Researcher: The surface this binder covers is a largely hydrophobic stretch of strands, bordered by helices and loops that carry charged side chains. It belongs to a DUF4136 domain-containing protein from Flavobacterium.

The target sequence is: MKPLVYSLLIFSVFFVQCSSSNITSSWHSTQASSLQHGRIIVVGLIPESDKRLQQKMENHLADELCNLGYDAAASTDIYNFETYEGQDQKEIIKELKQNGIIAVLTIVLLDKQKETYHAPKSMFDAAETDTNNFDVYYNAIYSKINEHGYYVNNTYYFWESSLFVMPNQELVYSAKTQSFNPFSAPALAHEYGRLIINDMLEHNVIIDVYKQKNKKM

The starting design, a 69-residue minibinder, is: SAADSAALFLLKLLKLRERPQKFSRDAQRGNLAAYGYSSRSPEGRQRDYFIYWRRELRKFREKMRRLAQ

Folding the sequences together gives this model.
């Protein structure tokens, strides 16, 4: 194989090993939609247990859109009522209408799965024994199953983002992702925002508005 | 109008976002019978929580599809 092919394979392995977030499926409409004539609102639909994550996810994705030249904001920036249950819906609607919203980009947490397994205390020692035989390595790990070791907790998050364009509330983009053991809420928000924005750019759902303006020169 | 449509859509999303908060409070109190689930291990309650949530998401999407027609 050529050196360039090896470089691409090495990069792909490092990318997978370093990334805790991946697109598992995506879809986009074949009809182009202009998103430059108004505001895009990012709305997190993330269950109760992680409200701070919602704010970070919304803010980062909105910031990425703004960096591309769109008018975007997090839902937490334009809707500051504590609850709407005791509020006049007409007043909420009036305030929302003043924001010039033409599209809504959602962030939905679909599922959270935890995996716990017992790891033998000497797992890293087995890796350091310079074994090149998978069967020997495998048996060494299994012989340690009953040893007093430690428990490893893995957390998987399953997300979906969808872009709806007004006035028809038309779905024009959807992507499902998986996040594995995110290091922190800021790291997850960054990884997710980058992943979704890059996918939308790749499929021309959005563009880099600033680069397009420069090309008209 | 696009402004009317967006405001109504957002209001419905915000109402949808509140439903899992109520479910979580009722689960902490051990009262999931009203949702058709029984209290069990913490892992079982988390699974029921996301089953409930995905069911509510599906209902919302279907309702929004009918209203967009």
């Amino acid at each position: 194989m050529k050196p360039l092919v090896y470089s691409l394979l090495i990069f792909s392995v490092f990318f997978v090993q370093c990334s805790s977030s991946n697109i598992t499926s995506s879809w986009h409409s074949t009809q182009a939609s202009s998103l430059q004539h108004g505001r895009i609102i990012v709305v997190g639909l993330i269950p109760e247990s992680d409200k701070r994550l919602q704010q970070k996810m919304e803010n980062h994705l909105a910031d990425e859109l703004c960096n591309l030249g769109y008018d975007a904001a997090a839902s937490t920036d334009i809707y500051n009522f504590e609850t709407y249950e005791g509020q006049d819906q007409k007043e909420i609607i009036k305030e929302l209408k003043q924001n010039g919203i033409i599209a809504v980009l959602t962030i939905v947490l679909l599922d959270k799965q935890k995996e716990t397994y017992h790891a033998p205390k000497s797992m890293f020692d087995a890796a350091e024994t310079d074994t090149n035989n998978f069967d020997v390595y495998y048996n060494a790990i299994y012989s340690k199953i009953n040893e007093h070791g430690y428990y490893v907790n893995n957390t998987y998050y399953f997300w979906e983002s969808s872009l709806f364009v007004m006035p028809n509330q038309e779905l024009v983009y959807s992507a499902k992702t998986q996040s594995f053991n995110p290091f922190s809420a800021p790291a997850l928000a960054h990884e997710y925002g980058r992943l979704i924005i890059n996918d939308m750019l790749e499929h021309n759902v959005i563009i880099d508005v600033y680069k397009q303006k420069n090309k008209k020169m | 109008s696009a402004a009317d449509s967006a405001a109504l859509f957002l209001l419905k999303l915000l109402k949808l976002r509140e439903r899992p908060q109520k479910f979580s409070r009722d689960a902490q109190r051990g009262n999931l019978a009203a949702y058709g689930y029984s209290s069990r291990s913490p892992e079982g309650r988390q699974r029921d929580y996301f089953i409930y949530w995905r069911r509510e998401l599906r209902k919302f999407r279907e309702k929004m599809r009918r209203l967009a027609q």

How do they fit together?

Modeller: The binder's first helix lays Phe9, Leu10, Leu11 and Leu13 against hydrophobic target residues such as Val43, Ile93 and Val104. Its second helix covers the target from Val108 to Lys112. All structures and changes in binding here are computed predictions rather than measurements.

Researcher: Would the Arg54Gly variant, in the second helix, hurt the binder's grip on the target?

Modeller: Yes, predicted binding is far weaker. Arg54 lies against target Leu110, hydrogen-bonds to its backbone and forms a salt bridge with target Asp111. The glycine variant cannot be placed reliably, so its contacts are unknown. Losing the side chain may matter, and glycine may also loosen the helix. The starting design remains the running best.

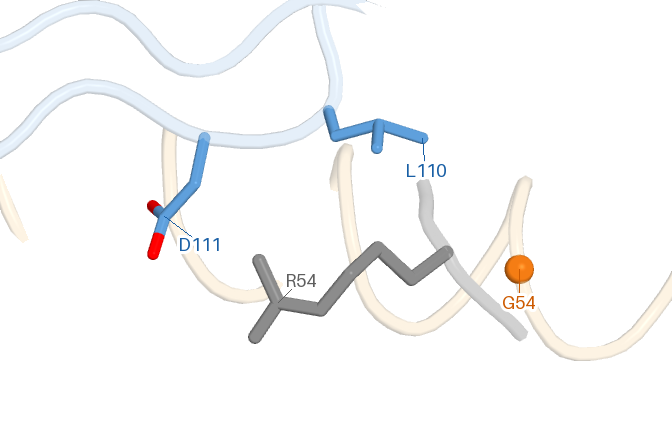
Arg54Gly is overlaid on the earlier pose, with the old side chain in gray, the new residue in orange, and target Leu110 and Asp111 in blue. These views use one predicted model apiece and draw its polar contacts as dashes; the text follows the consensus of the predictions, so the two can differ.

Researcher: Is Phe50Leu, a turn earlier, an improvement over the running best?

Modeller: No, it's a predicted step backward. The ring rests against target Pro47 and the stretch from Leu109 to Lys112, whereas leucine finds no lasting contact. Binder Leu57, Phe60 and Arg61 gain contacts, but Arg54 loses its hydrogen bond. Leucine is probably too small to span this patch, so Phe50 stays.

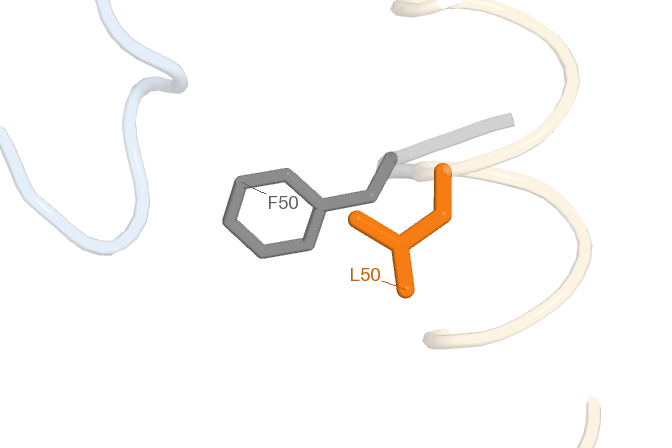
Phe50Leu is shown with the old binder laid onto the new pose and no target residue close enough to draw.

Researcher: Is Lys12Glu, in the first helix, a gain-of-affinity edit?

Modeller: Yes, predicted affinity improves, and the edit is carried forward. Neither side chain touches the target consistently, and binder Gln21 loses contact with target Glu48, so the contacts don't explain the gain. Reversing the charge might help the helix or the overall electrostatics.

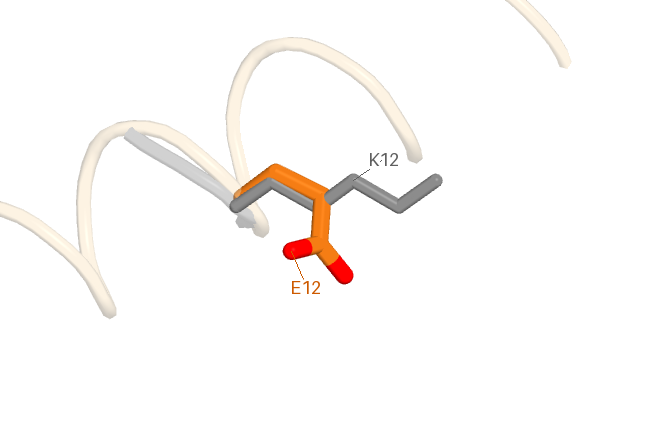
Lys12Glu is shown with no target residue near enough to draw.

Researcher: Would one anticipate Arg17Lys, also in the first helix, to bind less well than the running best?

Modeller: No, comparable binding is anticipated. Arginine forms a salt bridge with target Glu58, hydrogen-bonds to Ser75 and the Gly44 backbone, and touches Leu45, Gln54 and Phe81. Lysine keeps only the Leu45 contact. The contacts don't explain why that costs so little, though the positive charge is preserved. Arg17 stays.

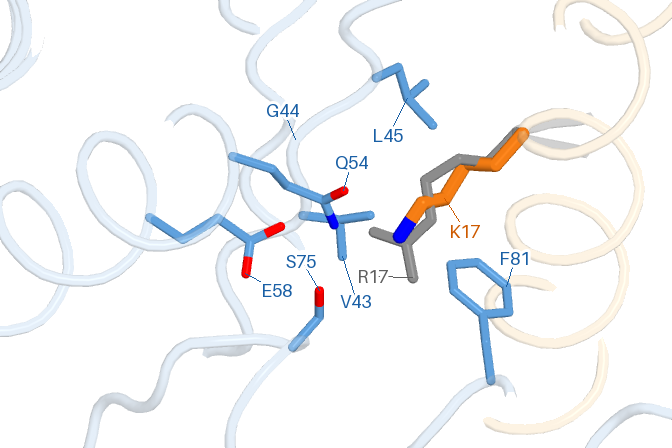
Arg17Lys is shown with target Gly44, Leu45, Gln54, Glu58, Ser75 and Phe81.

Researcher: Would Ala2His, at the start of that helix, weaken the binder's hold?

Modeller: No, predicted binding holds steady. Both residues sit against target Pro167, so the larger ring finds no new partner. The edit is set aside.

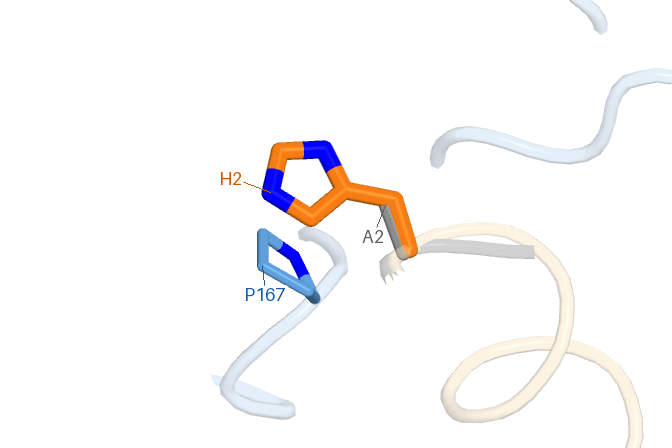
Ala2His is shown beside target Pro167.

Researcher: Does Gln21Tyr, farther along the first helix, improve on the running best?

Modeller: No, it's predicted to be on par. Glutamine only grazes target Lys51, and tyrosine makes no persistent contact, so its aromatic surface seems to go unused. Gln21 stays.

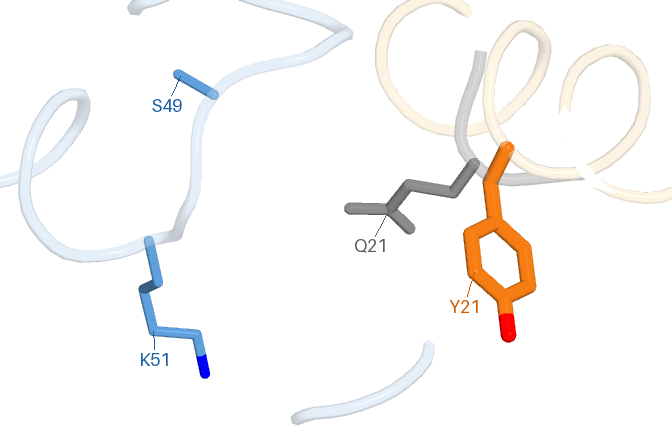
Gln21Tyr is shown near target Ser49 and Lys51.

Researcher: Does Leu10Phe, in the first helix, raise affinity?

Modeller: No, computed affinity is about unchanged. Leucine touches target Leu96, while phenylalanine also reaches Ile41, Val43, Ser75, Tyr79 and Ile101. This mostly hydrophobic pocket appears to accept a ring without rewarding it. Leu10 stays.

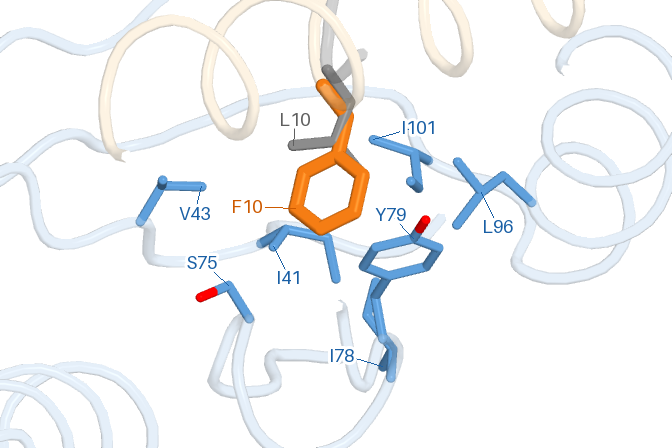
Leu10Phe is shown among target Ile41, Val43, Ser75, Tyr79, Leu96 and Ile101.

Researcher: Would one expect weaker binding from Arg61Met, late in the second helix?

Modeller: No, similar binding is expected. A salt bridge with target Glu160 gives way to a nonpolar contact with target Phe164, which may be an even trade. The running best is unchanged.

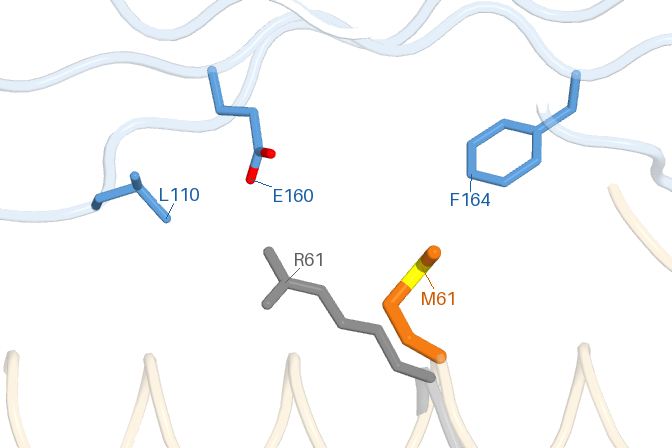
Arg61Met is shown with target Leu110, Glu160 and Phe164.

Researcher: Would Gln46Glu, earlier in that helix, hurt the binder's grip?

Modeller: No, the modelled grip is much the same. Glutamine brushes target Glu48 and Lys112, and glutamate forms a salt bridge with that lysine. Competition from water, or repulsion from Glu48, may cancel the benefit. Gln46 stays.

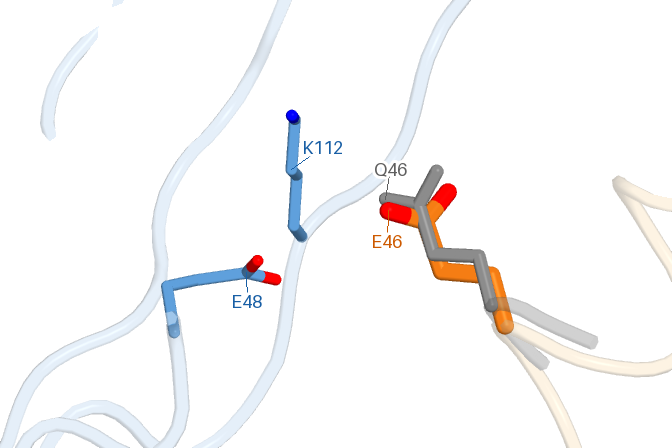
Gln46Glu is shown with target Glu48 and Lys112.

Researcher: Is Trp53Pro, within the second helix, an improvement over the running best?

Modeller: No, it's predicted to be a large step backward. Tryptophan lies against target Leu45 and Pro47 and hydrogen-bonds to the Leu109 backbone, while proline holds no stable contact. Binder Tyr49 and Phe50 also lose contacts, although Tyr52 and Ser5 gain some. Proline lacks the backbone hydrogen a helix needs, so it probably distorts this segment. The edit is dropped.

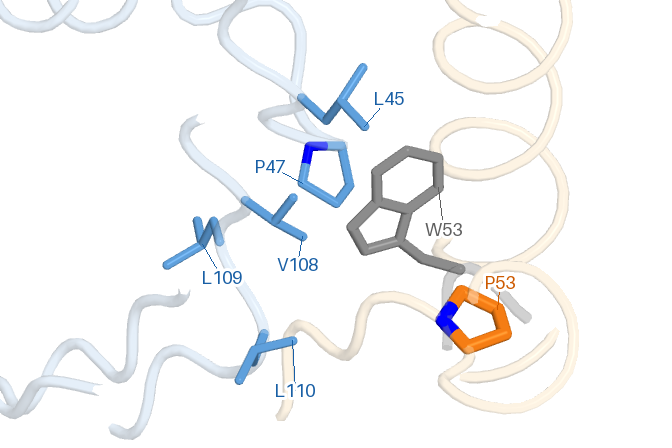
Trp53Pro is shown with target Leu45, Pro47, Val108, Leu109 and Leu110.

Researcher: Is Leu14Ile, in the first helix, a gain-of-affinity edit?

Modeller: No, predicted affinity stays level. Both isomers meet target Phe81 and Tyr84, and isoleucine adds Tyr79. This aromatic patch seems to suit either shape, and Leu14 stays.

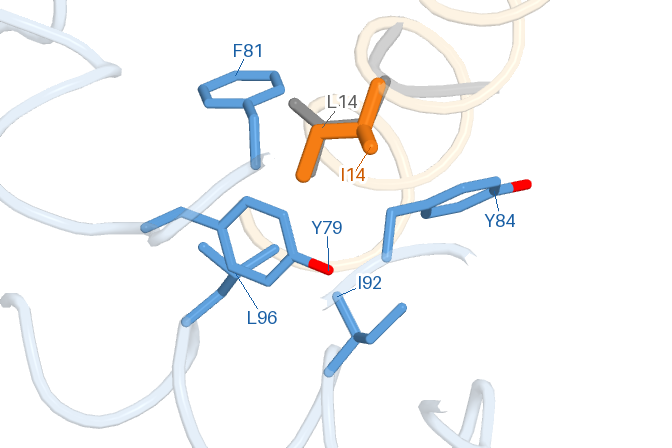
Leu14Ile is shown with target Tyr79, Phe81, Tyr84, Ile92 and Leu96.

Researcher: Would one anticipate Ser5Ala, early in that helix, to bind less well?

Modeller: No, comparable binding is anticipated. Alanine still touches target Pro167 but cannot make serine's hydrogen bond to its backbone, which suggests that bond contributes little. The edit is not kept.

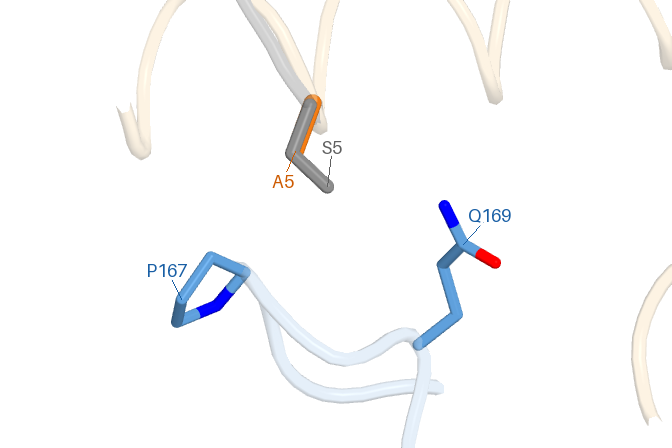
Ser5Ala is shown with target Pro167 and Gln169.

Researcher: Would Gln21Thr loosen the binder's hold?

Modeller: No, binding is predicted to hold steady. The faint contact with target Lys51 disappears and threonine finds no regular partner, much as in the tyrosine trial. Gln21 stays.

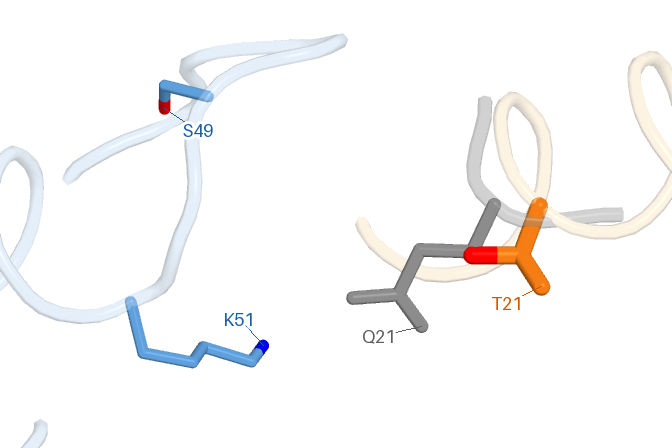
Gln21Thr is shown near target Ser49 and Lys51.

Researcher: Is Trp53Leu an improvement over the running best?

Modeller: Yes, it's a predicted improvement, and it joins Lys12Glu. Leucine gives up tryptophan's contacts with target Leu45 and Pro47 and its hydrogen bond, only skimming Val108 and Leu109. Elsewhere, binder Leu16 reaches target Leu45, and binder Gln21 hydrogen-bonds to target Gln54 and the Ile46 backbone. Binder Pro20 and Leu57 lose contacts, and Arg54 loses its salt bridge. A smaller residue that still favors a helix may let the first helix settle differently.

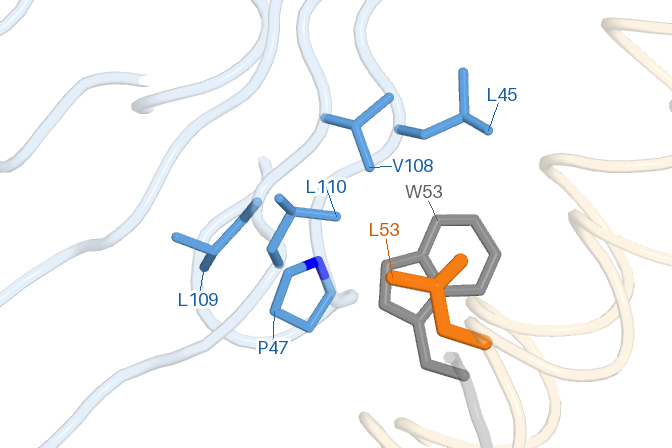
Trp53Leu is shown with target Leu45, Pro47, Val108, Leu109 and Leu110.

Researcher: Does Glu18Leu, in the first helix, increase affinity?

Modeller: No, it reduces predicted affinity. Neither residue keeps in contact with the target. Binder Ser24 loses its contact and hydrogen bond with target Glu48, while binder Leu11, Arg17 and Gln21 gain contacts. These mixed shifts offer no clear cause. Glu18 stays.

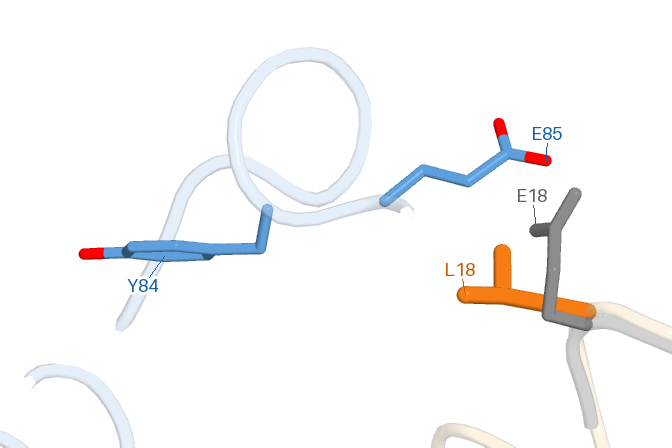
Glu18Leu is shown near target Tyr84 and Glu85.

Researcher: Would one expect Pro20Leu, in the same helix, to bind less well than the running best?

Modeller: No, one would expect better binding, and the edit is carried forward. Proline has no settled contact, whereas leucine meets target Leu45 in place of binder Leu16. Binder Leu11 now rests on target Ile92 and binder Leu53 on target Val108, although Arg17 and Gln21 lose hydrogen bonds to the target's backbone. Covering a hydrophobic side chain and removing a proline from a helix could both help.

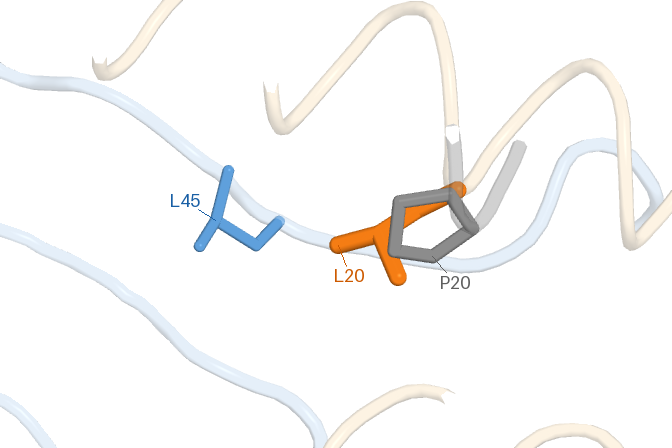
Pro20Leu is shown beside target Leu45.

Researcher: Would Glu18Trp hurt the binder's grip?

Modeller: No, modelled binding is about the same. In the running best, Glu18 touches target Phe81. Tryptophan instead lies along target Thr83, Tyr84 and Glu85 and hydrogen-bonds to the Glu82 backbone. Those contacts may only offset the loss of glutamate, and the edit is not kept.

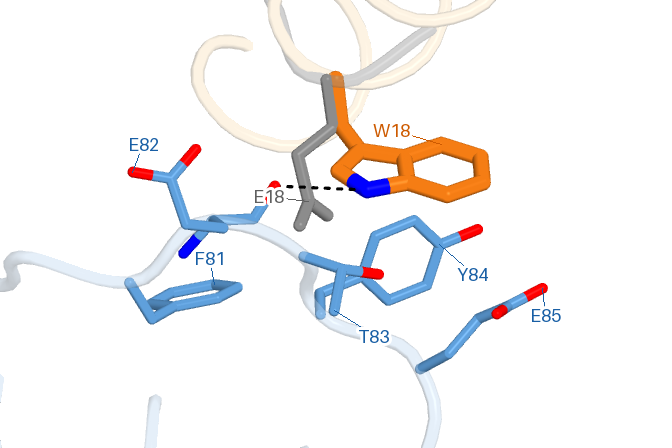
Glu18Trp is shown with target Phe81, Glu82, Thr83, Tyr84 and Glu85.

Researcher: Which design is best overall?

Modeller: The one carrying Lys12Glu, Pro20Leu and Trp53Leu. It is predicted to bind far better than the start, and its interface is modelled with confidence.

Its sequence is: SAADSAALFLLELLKLRERLQKFSRDAQRGNLAAYGYSSRSPEGRQRDYFIYLRRELRKFREKMRRLAQ

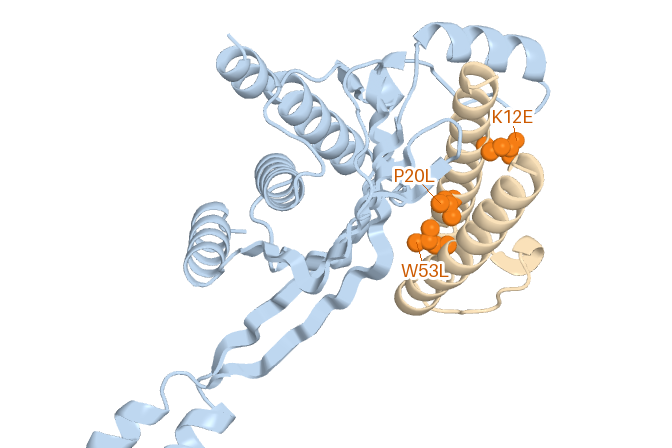
The whole final complex shows the target in pale blue, the binder in pale orange, and the side chains that differ from the start as orange spheres.

Researcher: So what does this target want from a binder?

Modeller: The predictions favor a hydrophobic face on the first helix. Binder Phe9, Leu10, Leu11, Leu13 and Leu14 cover the target's nonpolar strand and helix surface and nearby aromatics, and Leu20 extends that face over target Leu45. On the second helix, they favor phenylalanine over leucine at position 50, against target Leu109 to Lys112, and leucine over tryptophan at 53, beside target Val108. Off the contact surface, glutamate is preferred to lysine at binder position 12.

Polar contacts surround this core, including binder Asp4 with target Lys97 and binder Arg17 with target Glu58. Yet the polar contacts added or removed at binder positions 5, 17, 46 and 61 leave predicted binding level, as do the extra contacts from rings at 10 and 18. The predictions argue against proline at 20 or 53, glycine at 54, and leucine at 18 or 50. Overall they favor residues that support the helices and fit the hydrophobic surface, rather than simply more contacts.